# Fitting a minibinder to a helical surface of shikimate kinase

This site on shikimate kinase asks a binder to solve two chemical problems at once. Its helices expose hydrophobic side chains that are favorable to bury, but hydroxyls, carboxylates and basic groups lie right beside them, and these are costly to take out of water unless they find new partners.

The target sequence was: MYRKDLQVRNIVLIGMPSAGKSTVGVIIAKNLGMNFIDTDVLIQTRQGRLLQEILDTEGTESFLEIEEEAILSMDCSNTVIATGGSVVYGRKAMEHLKQNGLVIYLHIAMETVYTRLRNLKTRGVVLSKGQTLEDIYRERVPLYEKYAGIKLDCSNNSIEDTLEDTLEAVKREFGR

The starting minibinder, 76 residues long, was: MRERYRRLLEQFFGKTPEGRRFLRELLEAAERAEARGETDLERLAEQAIEALRARGIRHPDFEEETRLIAKYFKPP

The two are predicted to dock like this:
């Protein structure tokens, strides 16, 4: 018997750095009895290096290829997947994630991103030479919106509020 | 449960040098609080955060994540 129709879909969290994707994701996974994967950790494990080391030694384009390959290697179900902010540049990776999961965009306004990131200077934000955080935000938001199945506005939310809103949305969508 | 909590925090904070420094200091402070008799995970996290703040080590986002994980992963 083919069992594909018996598997619970994945939940995929996308959004800018500082949106709380990993913390929100691991708590959702525990609450709903799901597995949890952080794709940044997956990349580091496959490469045997920290993300910043990859960026420093091989640059942005190599990092994005490595990120997409790591995601394409995933074959999981009933899993909450917290992604890096740059994942949306990988079309094949995003189609792979979307095929087996509900993509949730945790939206935060640009000012909230600036406020959160000023206290975390080494978060591994992927920047091209001469590119500002504002440039990245304006570039990525259309991509997040393109791939999102659900968009949640978390701009004025604490991480705990974001968690509660995401849990409610997931429970409504999955009938849990 | 202590070890599972530690591994989760390593996963979140181990991605950057700043995160690893925060985690190291947090775990040391939590260990001291535990040595004084505190066994509740949320109270350990809060006491560790307060100890770090008293030393001028402040990371509001890391602190909130630490508290939330403790809240949702403590034993019943």
């Amino acid at each position: 018997m083919y069992r594909k129709d018996l598997q619970v879909r994945n939940i995929v969290l996308i959004g800018m750095p500082s949106a709380g994707k990993s913390t929100v994701g691991v708590i959702i996974a525990k609450n709903l009895g799901m597995n949890f994967i952080d794709t940044d950790v997956l990349i580091q494990t496959r490469q045997g290096r920290l993300l910043q080391e990859i960026l420093d030694t091989e640059g942005t384009e190599s990092f994005l290829e490595i990120e997409e390959e790591a995601i394409l290697s995933m074959d999981c179900s009933n899993t909450v997947i917290a992604t890096g902010g740059s994942v949306v540049y990988g079309r094949k990776a995003m189609e792979h994630l979307k095929q087996n999961g509900l993509v949730i965009y945790l939206h935060i306004a640009m000012e909230t991103v600036y406020t959160r990131l000023r206290n975390l200077k080494t978060r591994g934000v992927v920047l091209s030479k001469g590119q500002t955080l504002e440039d990245i935000y304006r570039e990525r938001v259309p991509l997040y919106e393109k791939y999102a199945g659900i968009k949640l506005d978390c701009s004025n939310n604490s991480i705990e509020d974001t968690l509660e809103d995401t849990l409610e949305a997931v429970k409504r969508e999955f009938g849990r | 449960m202590r070890e599972r909590y530690r591994r989760l925090l390593e996963q979140f904070f181990g991605k950057t040098p700043e995160g690893r420094r925060f985690l190291r200091e947090l775990l040391e402070a939590a260990e001291r609080a535990e040595a004084r008799g505190e066994t509740d995970l949320e109270r350990l996290a809060e006491q560790a955060i307060e100890a770090l703040r008293a030393r001028g080590i402040r990371h509001p986002d890391f602190e909130e994540e630490t508290r939330l994980i403790a809240k949702y992963f403590k034993p019943p």

All structures and binding effects described here were predicted computationally, and none was measured.

In the starting model, the binder met the target with helix 1, the loop after it and helix 4. Each step made one mutation in the baseline, meaning the best design up to that point.

## Step 1: F12N

F12N, in helix 1, was predicted to strengthen binding greatly. The phenylalanine had lain against target S22, T23, V26 and F36. Asparagine instead made a hydrogen bond to target T23, while binder Q11 settled against target F36. The ring may have been too bulky for this partly polar spot. N12 went into the baseline.

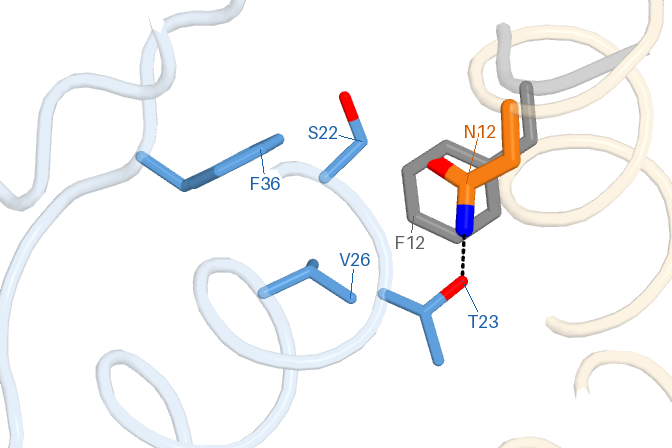
F12N, with the old side chain in gray, the new one in orange and target S22, T23, V26 and F36 in blue. Throughout, dashed lines are the polar contacts of just the one model drawn; only those that persist from model to model count as bonds in the text.

## Step 2: R4E

R4E reversed a charge early in helix 1 and left predicted binding about the same. Both side chains only grazed target K30, so the glutamate gained no salt bridge. Binder L8 picked up contact with target V26, and binder Y72 lost its backbone hydrogen bond to target K30. The baseline kept R4.

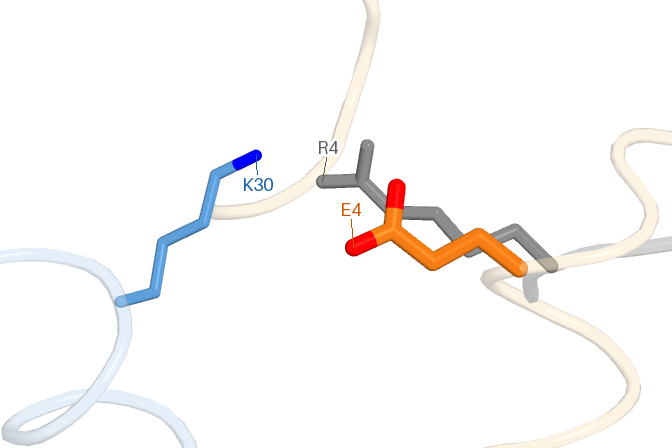
R4E beside target K30.

## Step 3: E65D

E65D, in helix 4, was predicted to weaken binding severely. The glutamate had hydrogen-bonded to target T23, rested against T23 and I159, and formed a salt bridge with target R123. With aspartate, the binder could not be placed reliably. The charge was unchanged, which suggests that the carboxylate needed the extra methylene to reach its partners. The mutation was dropped.

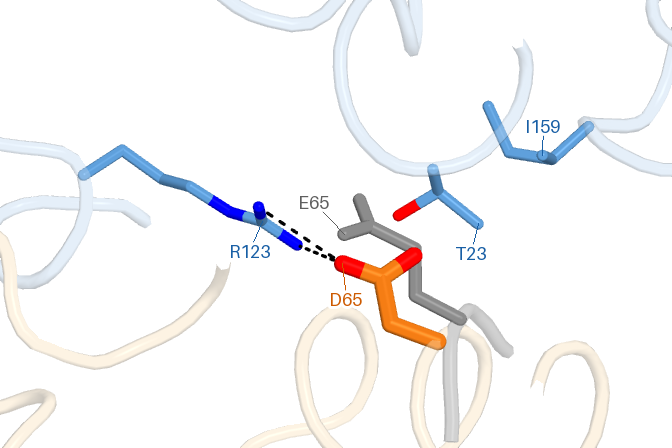
E65D among target T23, R123 and I159.

## Step 4: E65L

A large loss of predicted binding followed E65L, and no dependable model of the complex emerged. Leucine could in principle cover target I159, but it can neither hydrogen-bond to target T23 nor pair with R123. Hydrophobic bulk was apparently no substitute for those polar contacts, and E65 stayed.

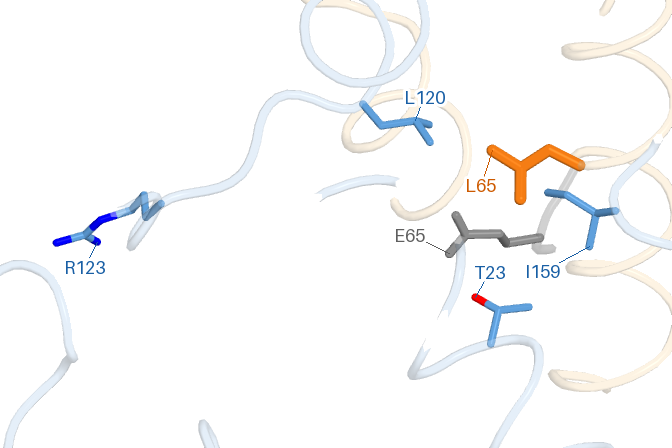
E65L with target T23, L120, R123 and I159.

## Step 5: Y72V

Y72V, late in helix 4, was predicted to weaken binding sharply. The tyrosine had covered target I27 and L163, with a hydrogen bond to target E160 and a backbone hydrogen bond to K30. The valine variant had no well-defined binding mode, probably because so short a side chain could not span the hydrophobic patch and its polar rim. Y72 was retained.

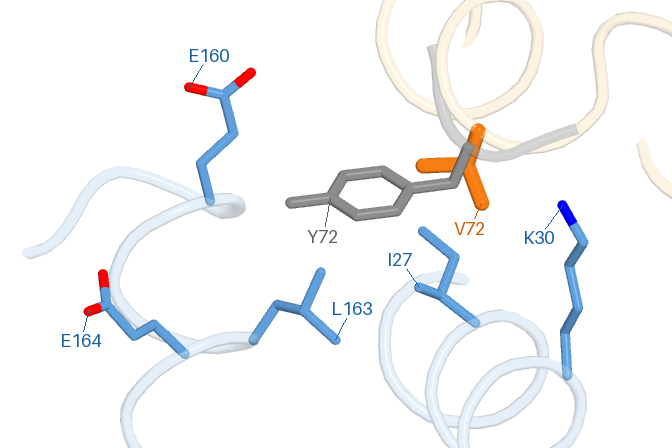
Y72V facing target I27, K30, E160, L163 and E164.

## Step 6: E65K

The charge reversal E65K made predicted binding much weaker and left the binder's position uncertain. Lysine has the length that aspartate lacks, but it would bring a positive charge toward target R123, plausibly turning an attraction into a repulsion. The baseline did not change.

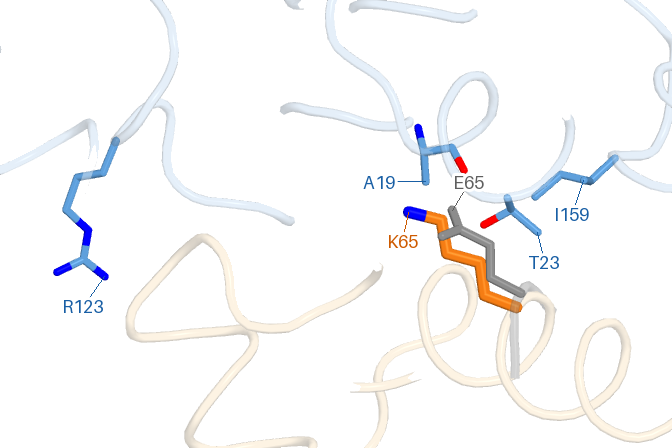
E65K near target A19, T23, R123 and I159.

## Step 7: L68N

With L68N, in the middle of helix 4, binding was predicted to weaken greatly. Leucine had sat against target I159 and E160, whereas the variant gave no trustworthy complex. Asparagine is similar in size, so the likely trouble was a polar amide where the target offered a mostly nonpolar contact. L68 remained.

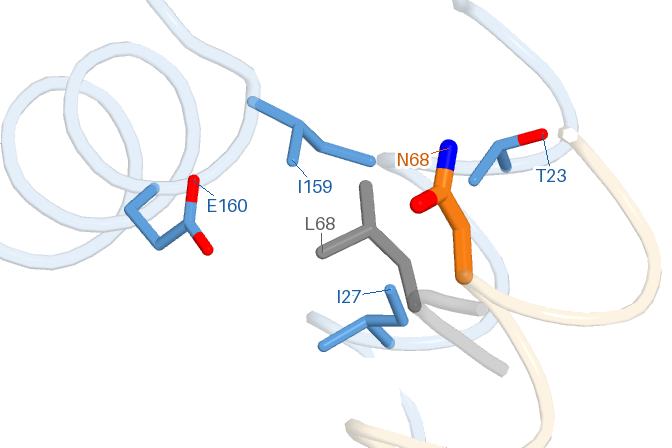
L68N opposite target T23, I27, I159 and E160.

## Step 8: D61E

D61E lengthened an acidic side chain near the start of helix 4 and had no clear effect on predicted binding. Aspartate and glutamate both leaned on target R116, so the added reach bought no new interaction. The mutation was not carried forward.

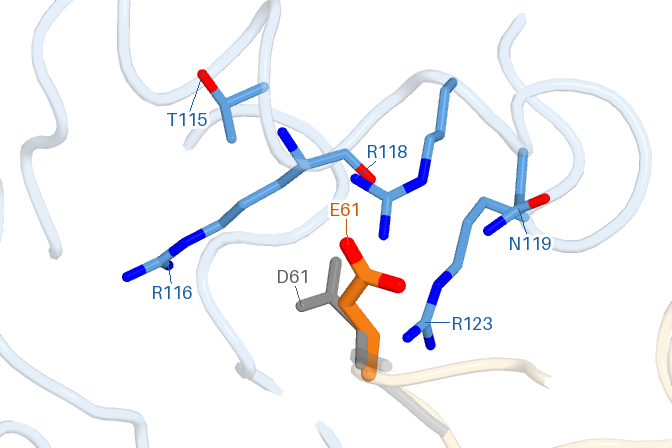
D61E with target T115, R116, R118, N119 and R123.

## Step 9: T16N

Predicted binding was essentially unchanged by T16N, in the loop after helix 1. Threonine had contacted target K121 and T122 and hydrogen-bonded to the T122 backbone, while asparagine only brushed target R123. Binder R20 and F62 also lost contacts, and binder E65 lost its salt bridge, although binder E64 gained a hydrogen bond to the backbone of target E160. The contacts do not readily explain why so much loss cost so little. T16 stayed.

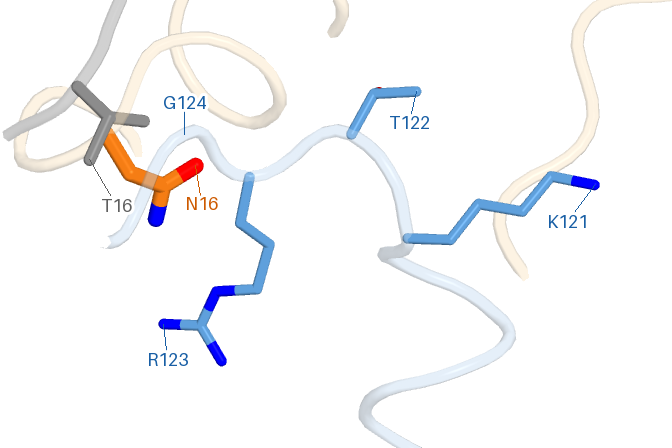
T16N alongside target K121, T122, R123 and G124.

## Step 10: E65T

E65T was predicted to weaken binding, though less than the earlier mutations at this position. Threonine kept the hydrogen bond and packing with target T23 but no longer reached I159 or R123. Binder T16 and D61 lost their holds on target T122 and R116, respectively, while binder N12 gained a hydrogen bond to the target T23 backbone. Preserving a polar partner for T23 may have softened the damage, but the baseline kept glutamate.

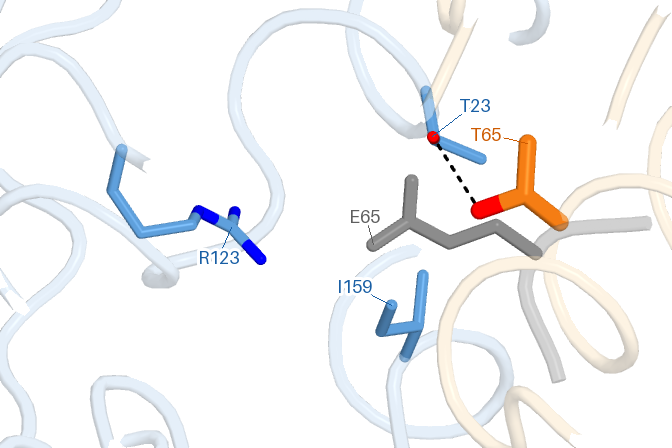
E65T among target T23, R123 and I159.

## Step 11: E64L

E64L, in helix 4, brought a steep drop in predicted binding. Glutamate had touched target I159 and hydrogen-bonded to its backbone, and with leucine no reliable arrangement was found. Although an isoleucine neighbor might seem to invite a hydrophobic residue, its backbone was probably the more important partner. E64 was kept.

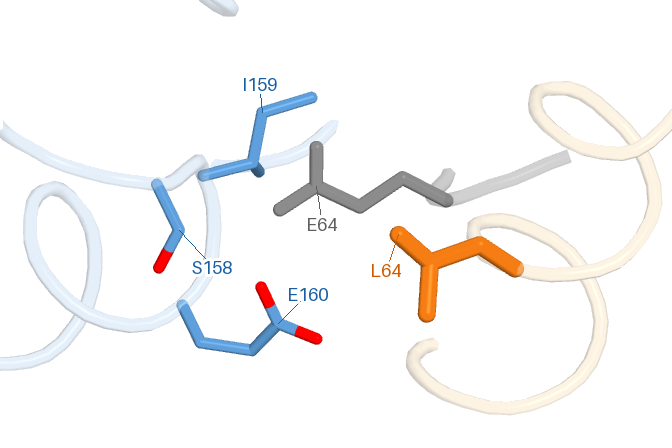
E64L next to target S158, I159 and E160.

## Step 12: E18D

E18D, in helix 2, neither strengthened nor weakened predicted binding appreciably. Glutamate had rested on target T122, while the shorter aspartate only skimmed target L120 and K121. Binder T16 and F62 also let go of T122, suggesting that contacts with this target residue contributed little. The baseline stood.

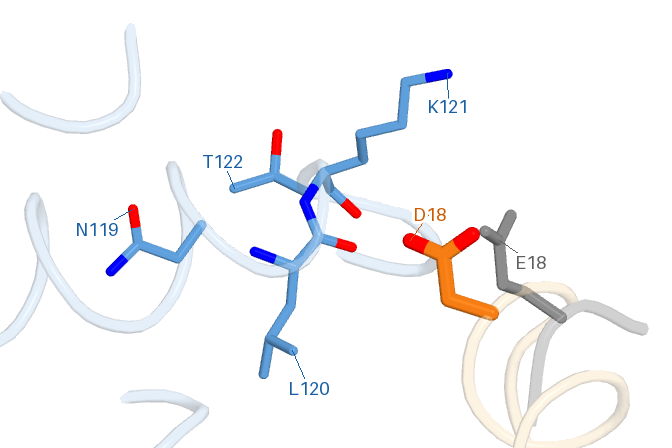
E18D near target N119, L120, K121 and T122.

## Step 13: K15Y

The loop mutation K15Y was predicted to weaken binding drastically. Lysine had formed salt bridges with target D38 and D40 and a hydrogen bond with target S22. The tyrosine variant could not be positioned with confidence, presumably because a bulky, neutral ring was a poor match for this acidic patch. K15 remained.

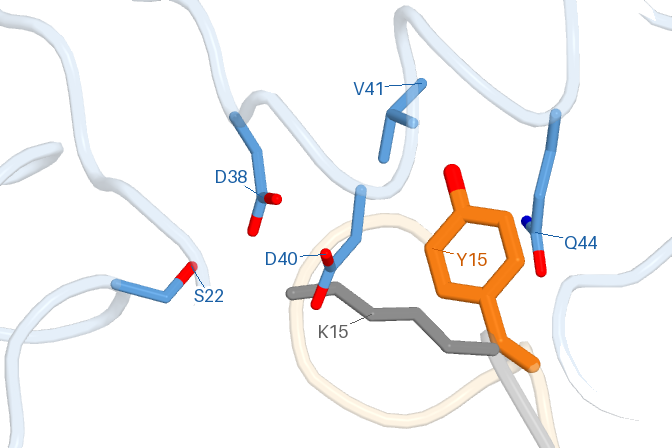
K15Y with target S22, D38, D40, V41 and Q44.

## Step 14: L8A

L8A, in helix 1, produced a large gain in predicted binding. Leucine had made only glancing contact with target V26, yet the smaller alanine sat against it. Binder N12 added a hydrogen bond to the target T23 backbone, and binder K15 gained packing with target D38 and V41 while giving up its salt bridge to D40. Binder D61 and E64 lost packing with target R116 and I159, respectively. Removing bulk may have let helix 1 seat better. A8 joined N12 in the baseline.

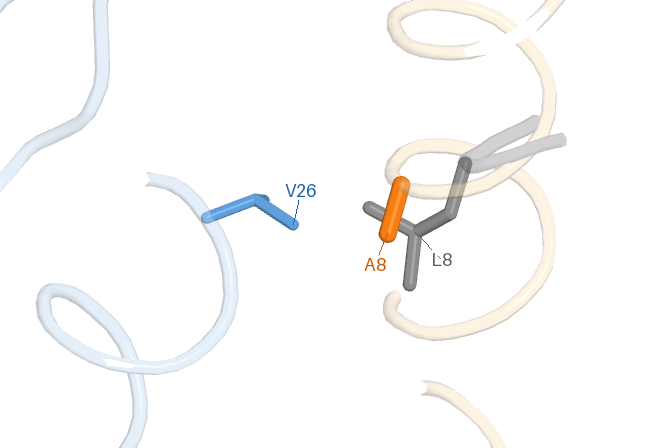
L8A beside target V26.

## Step 15: N12V

N12V was predicted to strengthen binding further. Valine gave up asparagine's hydrogen bonds to target T23 and lay against target S22. In helix 4, E65 picked up a hydrogen bond to target T23 and E64 regained packing with target I159, while I69 lost contact with target V26. Since both asparagine and valine served well where phenylalanine had not, compact size probably mattered more than hydrogen bonding here. V12 was carried forward with A8.

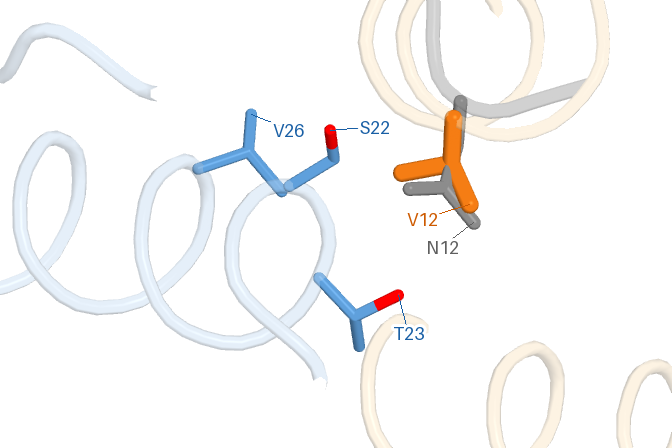
N12V facing target S22, T23 and V26.

## Step 16: F73I

F73I, at the end of helix 4, was predicted to weaken binding. Phenylalanine had spanned target V26, I27 and K30, but isoleucine reached only the latter two. Binder L68 and I69 also lost contact with target I27, and I69 with target T23, so the ring may have helped seat that whole helical face. F73 was retained.

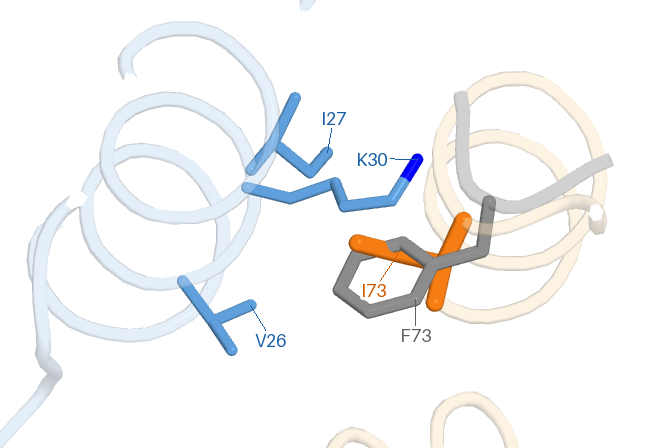
F73I opposite target V26, I27 and K30.

## Step 17: D61W

D61W left predicted binding about where it was. In this baseline, the aspartate formed a salt bridge with target R123, which tryptophan exchanged for packing against target R116, L120 and I159. Binder V12 and F62 gained contacts, while binder P17 and E65 lost some. The gains and losses seem to have balanced, and D61 stayed.

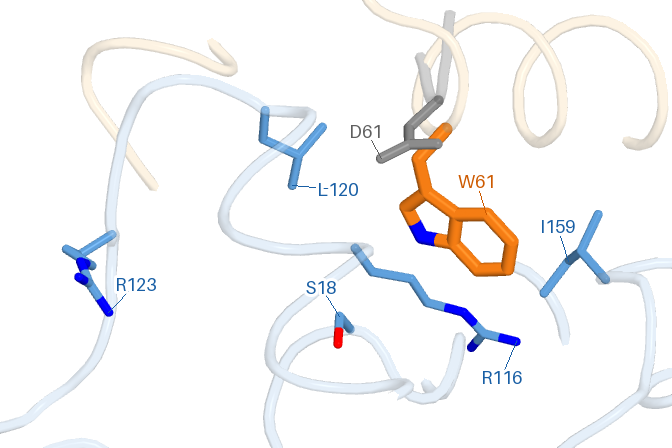
D61W with target S18, R116, L120, R123 and I159.

## The final design: L8A+F12V

The best design of the series carried L8A+F12V and was predicted to bind far more strongly than the start, with a confidently modelled interface.

Its sequence was: MRERYRRALEQVFGKTPEGRRFLRELLEAAERAEARGETDLERLAEQAIEALRARGIRHPDFEEETRLIAKYFKPP

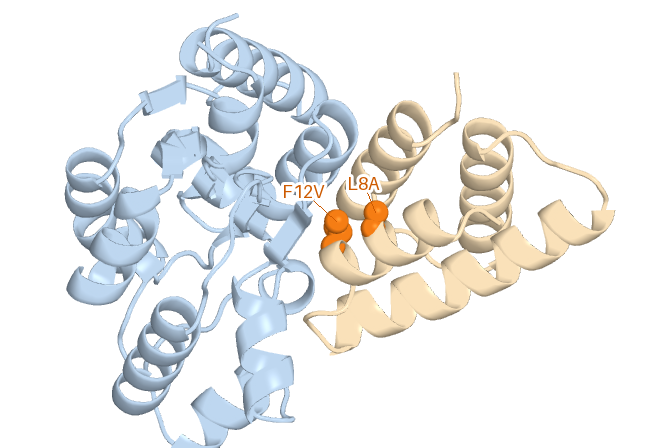
The final complex, with the target in pale blue, the binder in pale orange and the side chains changed by L8A+F12V as orange spheres.

## What this target wants from a binder

The predictions favored a helix 4 with substantial hydrophobic side chains, L68, Y72 and F73, laid over target V26, I27, I159 and L163. Around that core they favored specific polar partners: binder E64 beside target I159, binder E65 reaching target T23 and R123, and binder K15 facing target S22, D38 and D40. On helix 1 they favored compact residues, with alanine at position 8 against target V26 and valine at position 12 against target S22.

The models argued against bulk at binder positions 8 and 12, smaller aliphatic residues in place of the rings at 72 and 73, and a polar amide at 68. They also disfavored trading the charges at 15 and 64 for hydrophobic bulk, and every replacement tried for E65, even aspartate. Binder positions 4, 16, 18 and 61 tolerated the mutations tested but gained no predicted affinity from them.